# Mutating a minibinder against a bacterial VOC family protein

The target is a bacterial VOC family protein, possibly a single domain of it: MLGGAQPVAFLAITDVERAKAFYGDVLGLRLISDDPFALVFDLAGVSLRLQKLREFLPHSFTSLGWQVDDATAVIVALRARGVEFERYGFIEQDADGLWTAPGGTRVAWFKDPDGNLLSLTQHAAG

Starting binder: SKKRKEEEERQHKALTELAKRFFAFVKRQAKKRGKKPSEVHKENYGYYLSVAPHYAVALSREEFSAIRREILN

Here is the predicted structure of the unmutated complex.
């Protein structure tokens, strides 16, 4: 029944202006609304609700990711805007922070200012 | 198909190696930080879960636990 319903994504933030700068200016998402409880951004037609919390401890698993055509180009652009990409001690990542999965998928990870883990995924050329 | 089964076996071996590398990392960090391996595992399991789903296969709970015991004990 929900397979045809429009989803809404939720994340937590603790600083409104910092989140606006990151999701709006750095990531390039369009701000839809700013009410007392949430920022809402357009996430390719899905509403991304950033819940305004006083305190938040992020989980260490990926909370949101983007499928991209050219992960290297996106990494370069985001790094130029101050994004630092995560490096993990149990996988092999290239100089850009990209890890290549067994099927050829390329993945890189970065965090928002509150520590929410985000990712870029480039699927193998088919 | 035969090709799909062979790819799943290849990915299962690769995922097993990932788990081994993860627990080796946990062991090193626990020693470096003077913490229990179980504590470091708990702190970092989410990062493992950010990588592992990119494999076409999964380790059973029993397989994962066996690897943990092998590397950490």
């Amino acid at each position: 029944m929900l397979g045809g319903a429009q989803p809404v994504a939720f994340l937590a933030i603790t600083d409104v202006e910092r989140a606006k700068a990151f999701y709006g200016d750095v990531l390039g998402l369009r701000l839809i609304s700013d009410d007392p409880f949430a920022l809402v951004f357009d996430l390719a037609g899905v509403s991304l609700r950033l819940q305004k919390l006083r305190e938040f401890l992020p989980h260490s698993f990926t909370s949101l990711g983007w499928q991209v055509d050219d992960a290297t180009a996106v990494i370069v652009a985001l790094r130029a805007r101050g994004v630092e990409f995560e490096r993990y001690g149990f996988i092999e990542q290239d100089a850009d922070g990209l890890w290549t999965a067994p099927g050829g998928t390329r993945v890189a990870w970065f965090k928002d200012p509150d520590g929410n883990l985000l990712s870029l995924t480039q699927h193998a050329a088919g | 198909s035969k090709k799909r089964k062979e790819e799943e076996e290849r990915q299962h071996k690769a995922l097993t190696e990932l788990a081994k590398r993860f627990f080796a990392f946990v062991k090193r960090q626990a020693k470096k930080r003077g913490k229990k391996p179980s504590e470091v595992h708990k702190e970092n399991y989410g990062y493992y879960l950010s990588v592992a789903p990119h494999y076409a296969v999964a380790l059973s709970r029993e397989e994962f636990s066996a690897i943990r015991r092998e590397i950490l004990n």

All structures and binding effects here are computed, and only experiments could confirm them.

## 1. Phe25Lys + Tyr47Phe + His54Ile + Tyr55Val

Binder Tyr47 lies against target Ser60, Tyr88, Phe90 and Leu117 and hydrogen-bonds to target Lys111. Binder Phe25 touches target Gly89 and Phe90, while binder His54 and Tyr55 share target Trp99.

Predicted binding with these mutations worsens sharply, so the starting design remains the parent. Phe47 gains nonpolar contacts but lacks the hydroxyl for the lysine, and Ile54 loses touch with target Val107. Either loss could contribute.

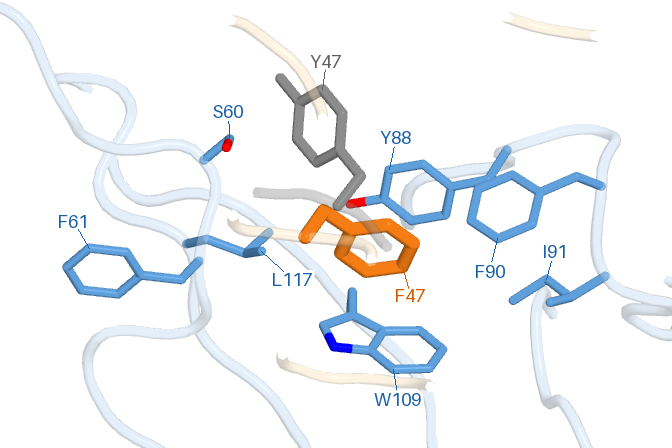
Tyr47Phe, with the old side chain gray, the new one orange, and target residues including Ser60, Tyr88 and Phe90 blue. Throughout, dashed lines are the polar contacts of just the one model drawn; the discussion ignores those that don't recur across predictions.

## 2. Lys5Arg + His41Phe + Ser50Ala

Binder Ser50 hydrogen-bonds to target Thr62 and touches target Trp109. The other two residues have no lasting target contact.

This variant, set against the parent, is a stronger predicted binder and replaces it. Ala50 keeps the tryptophan contact without the hydrogen bonds, suggesting they are dispensable. Arg5 and Phe41 stay off the target, and the contacts do not explain the gain.

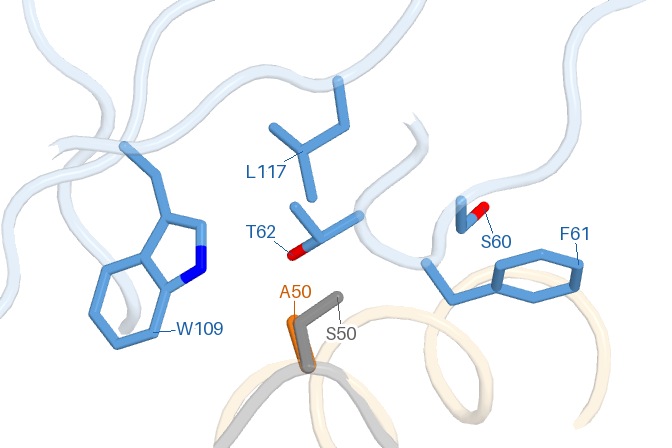
Ser50Ala near target Thr62 and Trp109.

## 3. Leu18Glu + Arg28Asn + Tyr47Arg + Leu49Ile

Binder Leu18 and Tyr47 both meet target Phe90. Binder Arg28 and Leu49 graze target Gly89 and Phe61, respectively.

The predicted effect is that binding gets weaker, and the parent stays. Arg47 hydrogen-bonds to the backbone of target Arg87 and Tyr88 instead of target Lys111. Both it and Glu18 put charged side chains beside target Phe90, probably a poor match for that nonpolar ring.

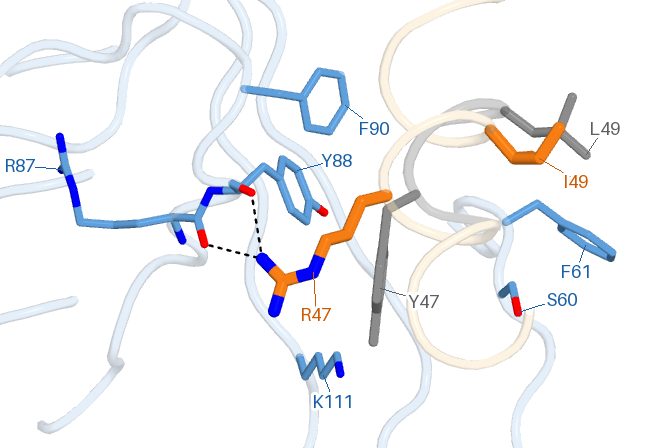
Tyr47Arg + Leu49Ile with target Phe61, Arg87, Tyr88 and Phe90.

## 4. Phe22Met + Gly46Asn + Tyr47Phe + Val51Leu

Binder Val51 nestles among target Phe90, Ile91, Trp99 and Trp109. Binder Phe22 and Tyr47 touch the same phenylalanine, and Gly46 skims target Ser60.

Modelled binding worsens greatly, and the mutations are dropped. Phe47 again forfeits the bond to target Lys111, and Leu51 loses target Phe90. The longer leucine may fit this hydrophobic cluster less well than valine.

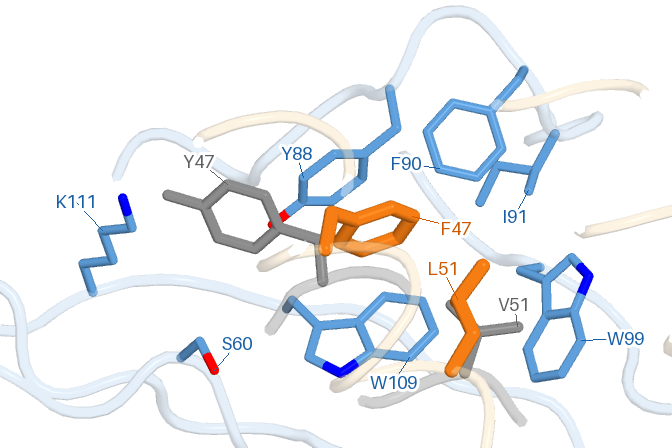
Val51Leu + Tyr47Phe among target Phe90, Trp99, Trp109 and Lys111.

## 5. Leu18Lys + Tyr47Leu + Val51Ala + Tyr55Phe

Binder Leu18, Tyr47 and Val51 surround target Phe90, while binder Tyr55 rests on target Trp99 and Pro102.

Set against the parent, this variant is a much weaker predicted binder and is discarded. The binder shifts position: Ala51 loses target Phe90 and Trp109, and Phe55 has no stable contact. Smaller side chains at 47 and 51 may leave the interface poorly anchored.

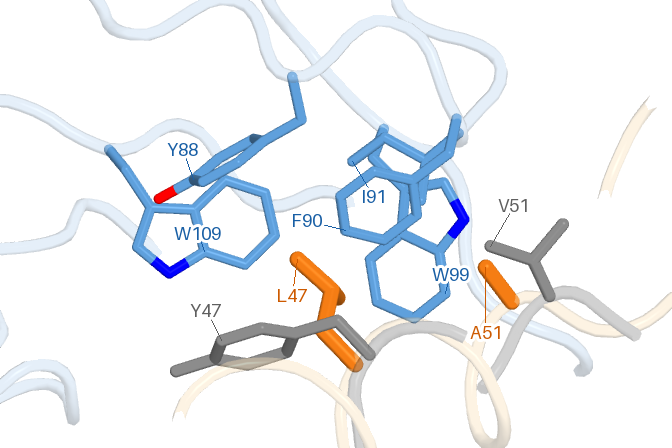
Tyr47Leu + Val51Ala near target Tyr88, Phe90 and Trp99, with the old binder superimposed on the new pose.

## 6. Leu18Phe + Gly46Asp + Tyr47Asn + His54Thr

Binder His54 contacts target Trp99 and Val107. Leu18 and Tyr47 flank target Phe90, and Gly46 brushes target Ser60.

The expected effect is weaker binding, so the parent is kept. Phe18 adds contact with target Ile91, but Thr54 loses target Val107 and Asn47 loses target Lys111. The shorter side chains probably cannot span those gaps.

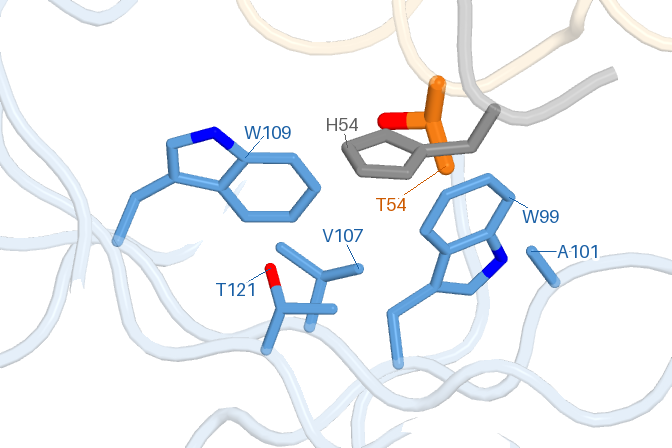
His54Thr beside target Trp99 and Val107.

## 7. Tyr47His + Tyr48Ile + Val51Met

On the binder's second helix, Tyr47 bonds to target Lys111, Tyr48 grazes target Phe90, and Val51 occupies the hydrophobic cluster.

Computed binding with these mutations worsens, leaving the parent in place. Met51 keeps valine's partners and adds target Tyr88, but His47 loses target Ser60 and Lys111. Extra nonpolar contact apparently fails to offset the other changes.

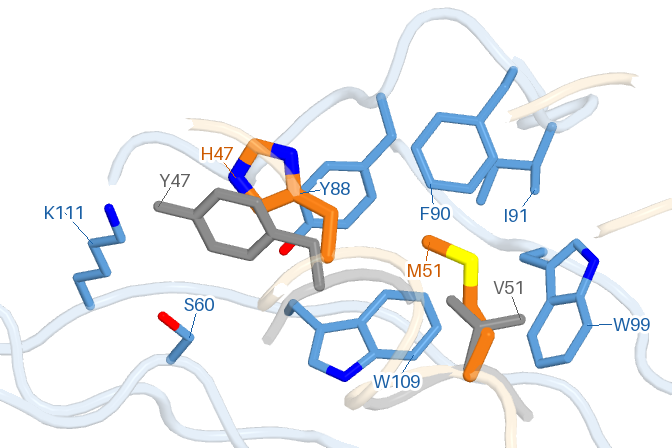
Val51Met + Tyr47His with target Tyr88, Phe90 and Lys111.

## 8. Ala14Thr + Arg21Met + Val51Leu

Binder Arg21 leans on target Phe90 and forms a salt bridge with target Glu92. Ala14 skims target Pro102, and Val51 sits in the cluster.

The variant is predicted to be a far weaker binder than the parent, which stays. Met21 cannot form the salt bridge and hardly reaches the ring. Leu51 retains all of valine's partners, so any cost there may come from shape.

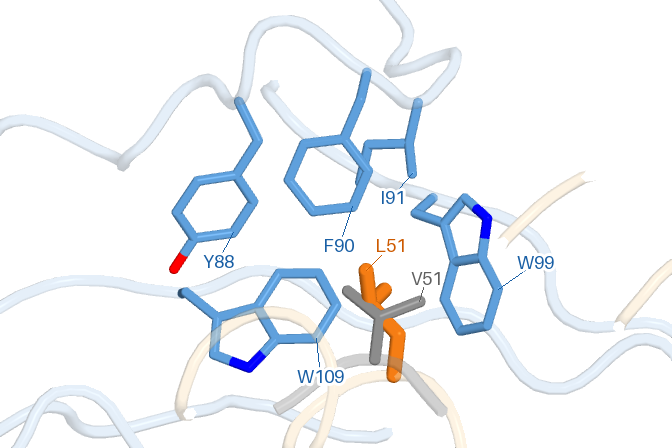
Val51Leu among target Phe90, Ile91, Trp99 and Trp109.

## 9. Ala14Glu + Pro53Asn + Tyr55Phe

Tyr55, in a binder loop, covers target Trp99 and Pro102. Binder Ala14 just reaches that proline, and Pro53 has no regular partner.

The predicted effect is that binding gets stronger, making this the new parent. Phe55 keeps both contacts, suggesting the hydroxyl is unnecessary. Binder Tyr47 now presses against target Lys111 and Leu117, and binder Tyr48 against target Phe90, though Arg21 leaves that ring. The second helix may sit more snugly, but no single mutation can be credited.

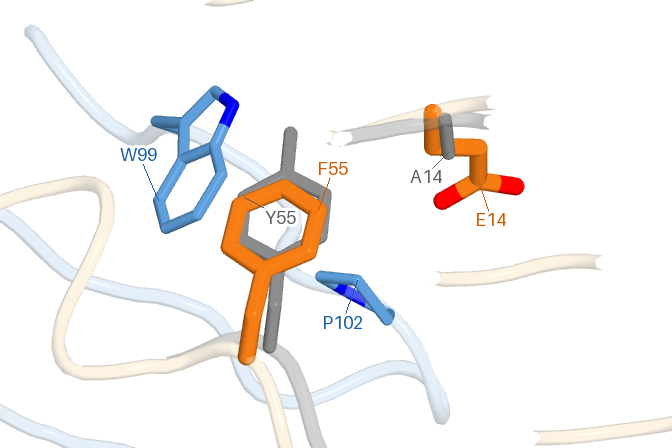
Tyr55Phe + Ala14Glu near target Trp99 and Pro102.

## 10. Glu14Ala + Thr16Val + Ala50Ser + Phe55Tyr

Binder Ala50 lightly touches target Thr62, Trp109 and Leu117. Phe55 meets target Trp99 and Pro102, Glu14 grazes the proline, and Thr16 lacks a lasting contact.

Predicted binding holds, and the parent is retained. Ser50 regains its hydrogen bonds to target Thr62, and Tyr55 keeps both partners. The bonds may only repay the cost of shedding water.

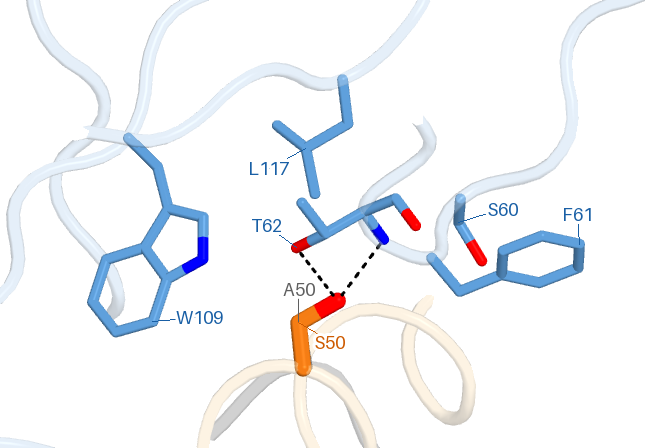
Ala50Ser beside target Thr62 and Trp109.

## 11. Phe22Tyr + Phe25Tyr + Glu43Met + Val51Leu

Binder Phe22, Phe25 and Val51 all contact target Phe90, while Glu43 brushes target Ser60.

Compared with the parent, this variant is a much weaker binder in the model and is set aside. Both new tyrosines preserve the old contacts, but Leu51 and binder Tyr48 lose target Phe90. Leucine's shape is again a suspect, as are the added hydroxyls.

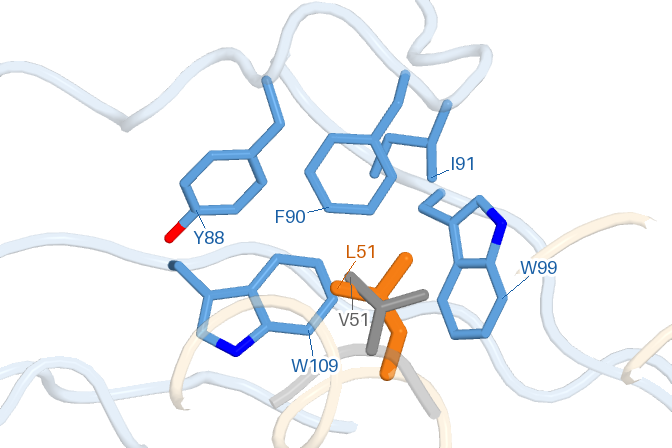
Val51Leu with target Phe90, Ile91 and Trp109.

## 12. Phe22Thr + Gly46Leu + Tyr47Ala + Tyr48Phe

The backbone of binder Gly46 hydrogen-bonds to target Ser60, and the three aromatic residues gather around target Phe90.

The expected effect is that binding gets far weaker, so nothing carries forward. Leu46 touches the serine without bonding to it, and Ala47 loses target Ser60, Lys111 and Leu117. Removing the rings at 22 and 47 probably leaves gaps.

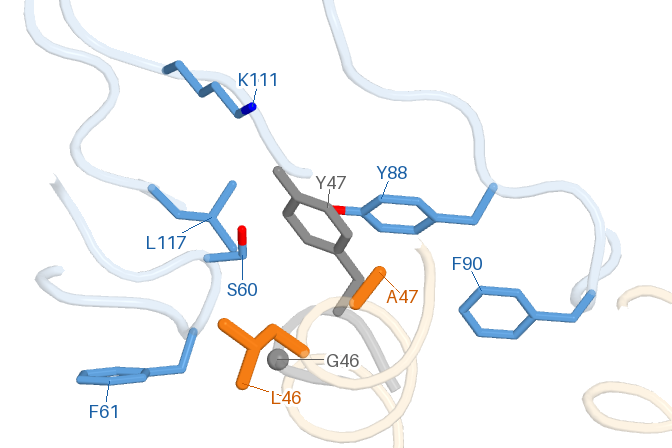
Tyr47Ala + Gly46Leu near target Ser60, Lys111 and Leu117.

## 13. Glu14Thr + Phe22His + Glu43Arg + Phe55Leu

Binder Phe22 lies on target Phe90, and Phe55 spans target Trp99 and Pro102. Both glutamates make only glancing contact.

Modelled binding worsens steeply, and the parent stands. Thr14 settles against target Pro102, but binder Gln11 loses it, and Leu55 loses target Trp99. Position 55 may need a ring, and His22 may be too polar for its neighbor.

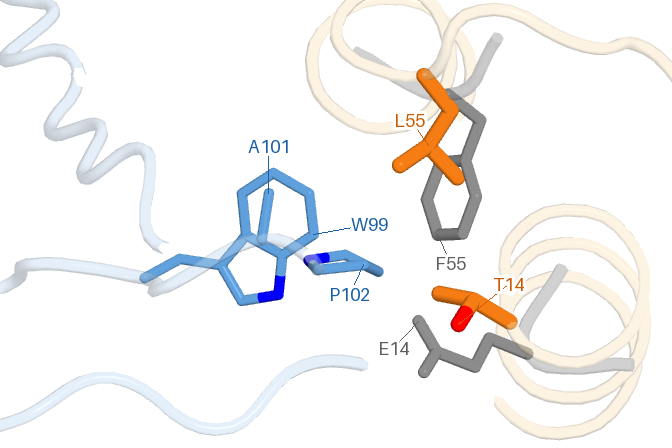
Phe55Leu + Glu14Thr beside target Trp99 and Pro102.

## 14. Glu43Thr + Gly46Tyr + His54Ile

Binder Glu43 and Gly46 sit by target Ser60, and His54 rests on target Trp99 and Val107.

This variant is a far weaker predicted binder than the parent and is dropped. It cannot be placed reliably on the target, so contacts offer no explanation. Crowding by a bulky Tyr46 is one possibility.

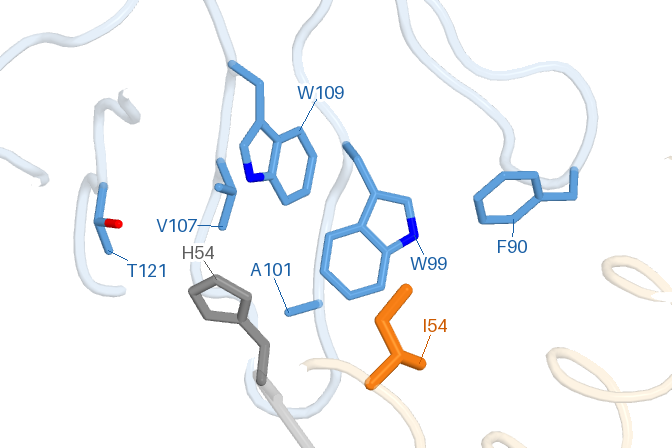
His54Ile near target Trp99 and Val107, with the variant superimposed on the parent's pose.

## 15. Glu14Gln + Lys20Arg + Lys42Glu + Ser65Ala

Binder Glu14 skims target Pro102. The other three residues make no persistent contact.

The computed effect is that binding gets stronger, and this variant becomes the parent. Gln14 still only brushes the proline and the others remain off the target, so the contacts leave the gain unexplained.

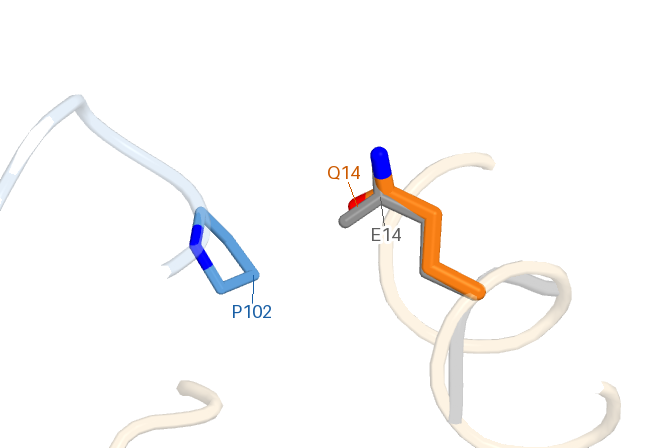
Glu14Gln beside target Pro102.

## 16. Arg28Ala + Tyr47Gln + Phe55Met

Binder Tyr47 touches target Ser60, Tyr88, Phe90, Lys111 and Leu117. Phe55 covers target Trp99 and Pro102, and Arg28 grazes target Gly89.

Predicted binding with these mutations worsens greatly, and the parent stays. Met55 keeps both partners, but Gln47 retains only target Tyr88 and Phe90. A flexible amide seemingly cannot replace tyrosine's ring and hydroxyl.

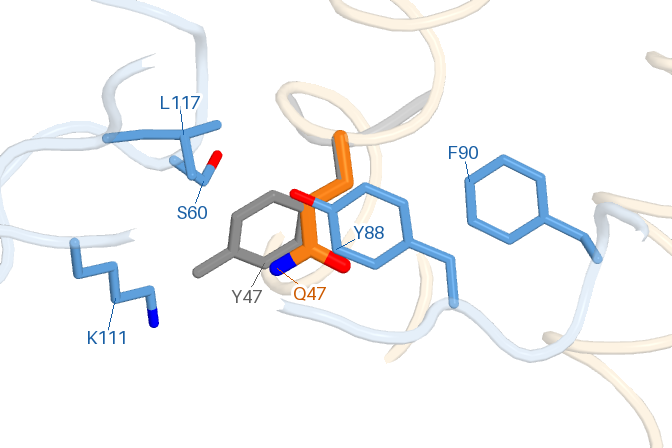
Tyr47Gln among target Tyr88, Phe90, Lys111 and Leu117.

## What this target wants from a binder

The best design comes from variant 15 and is predicted to bind far more strongly than the start. It carries Lys5Arg + Ala14Gln + Lys20Arg + His41Phe + Lys42Glu + Ser50Ala + Pro53Asn + Tyr55Phe + Ser65Ala.

Final binder: SKKRREEEERQHKQLTELARRFFAFVKRQAKKRGKKPSEVFEENYGYYLAVANHFAVALSREEFAAIRREILN

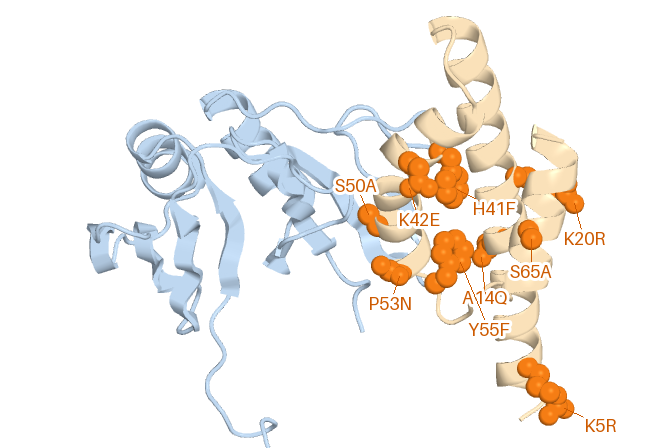
The final complex, with the target pale blue, the binder pale orange, and side chains that differ from the start as orange spheres.

Because mutations always come in groups, each preference is an inference. The predictions favor a largely nonpolar collar around target Phe90, built from binder Leu18, Phe22, Phe25 and Tyr48, with Arg21 alongside. They favor tyrosine at binder position 47, whose ring meets target Tyr88 and Phe90 while its hydroxyl reaches target Lys111, and compact valine at 51 against target Ile91, Trp99 and Trp109. Every variant replacing either residue has weaker predicted binding.

The predictions also favor glycine at 46 beside target Ser60, histidine at 54 against target Trp99 and Val107, and phenylalanine or tyrosine at 55 over target Trp99 and Pro102. A small alanine or serine suits position 50. They disfavor adding charge or polarity to the collar, adding bulk at 46, and removing interface rings. The predicted gains come from variants that pair changes at the rim or away from the target with an intact core.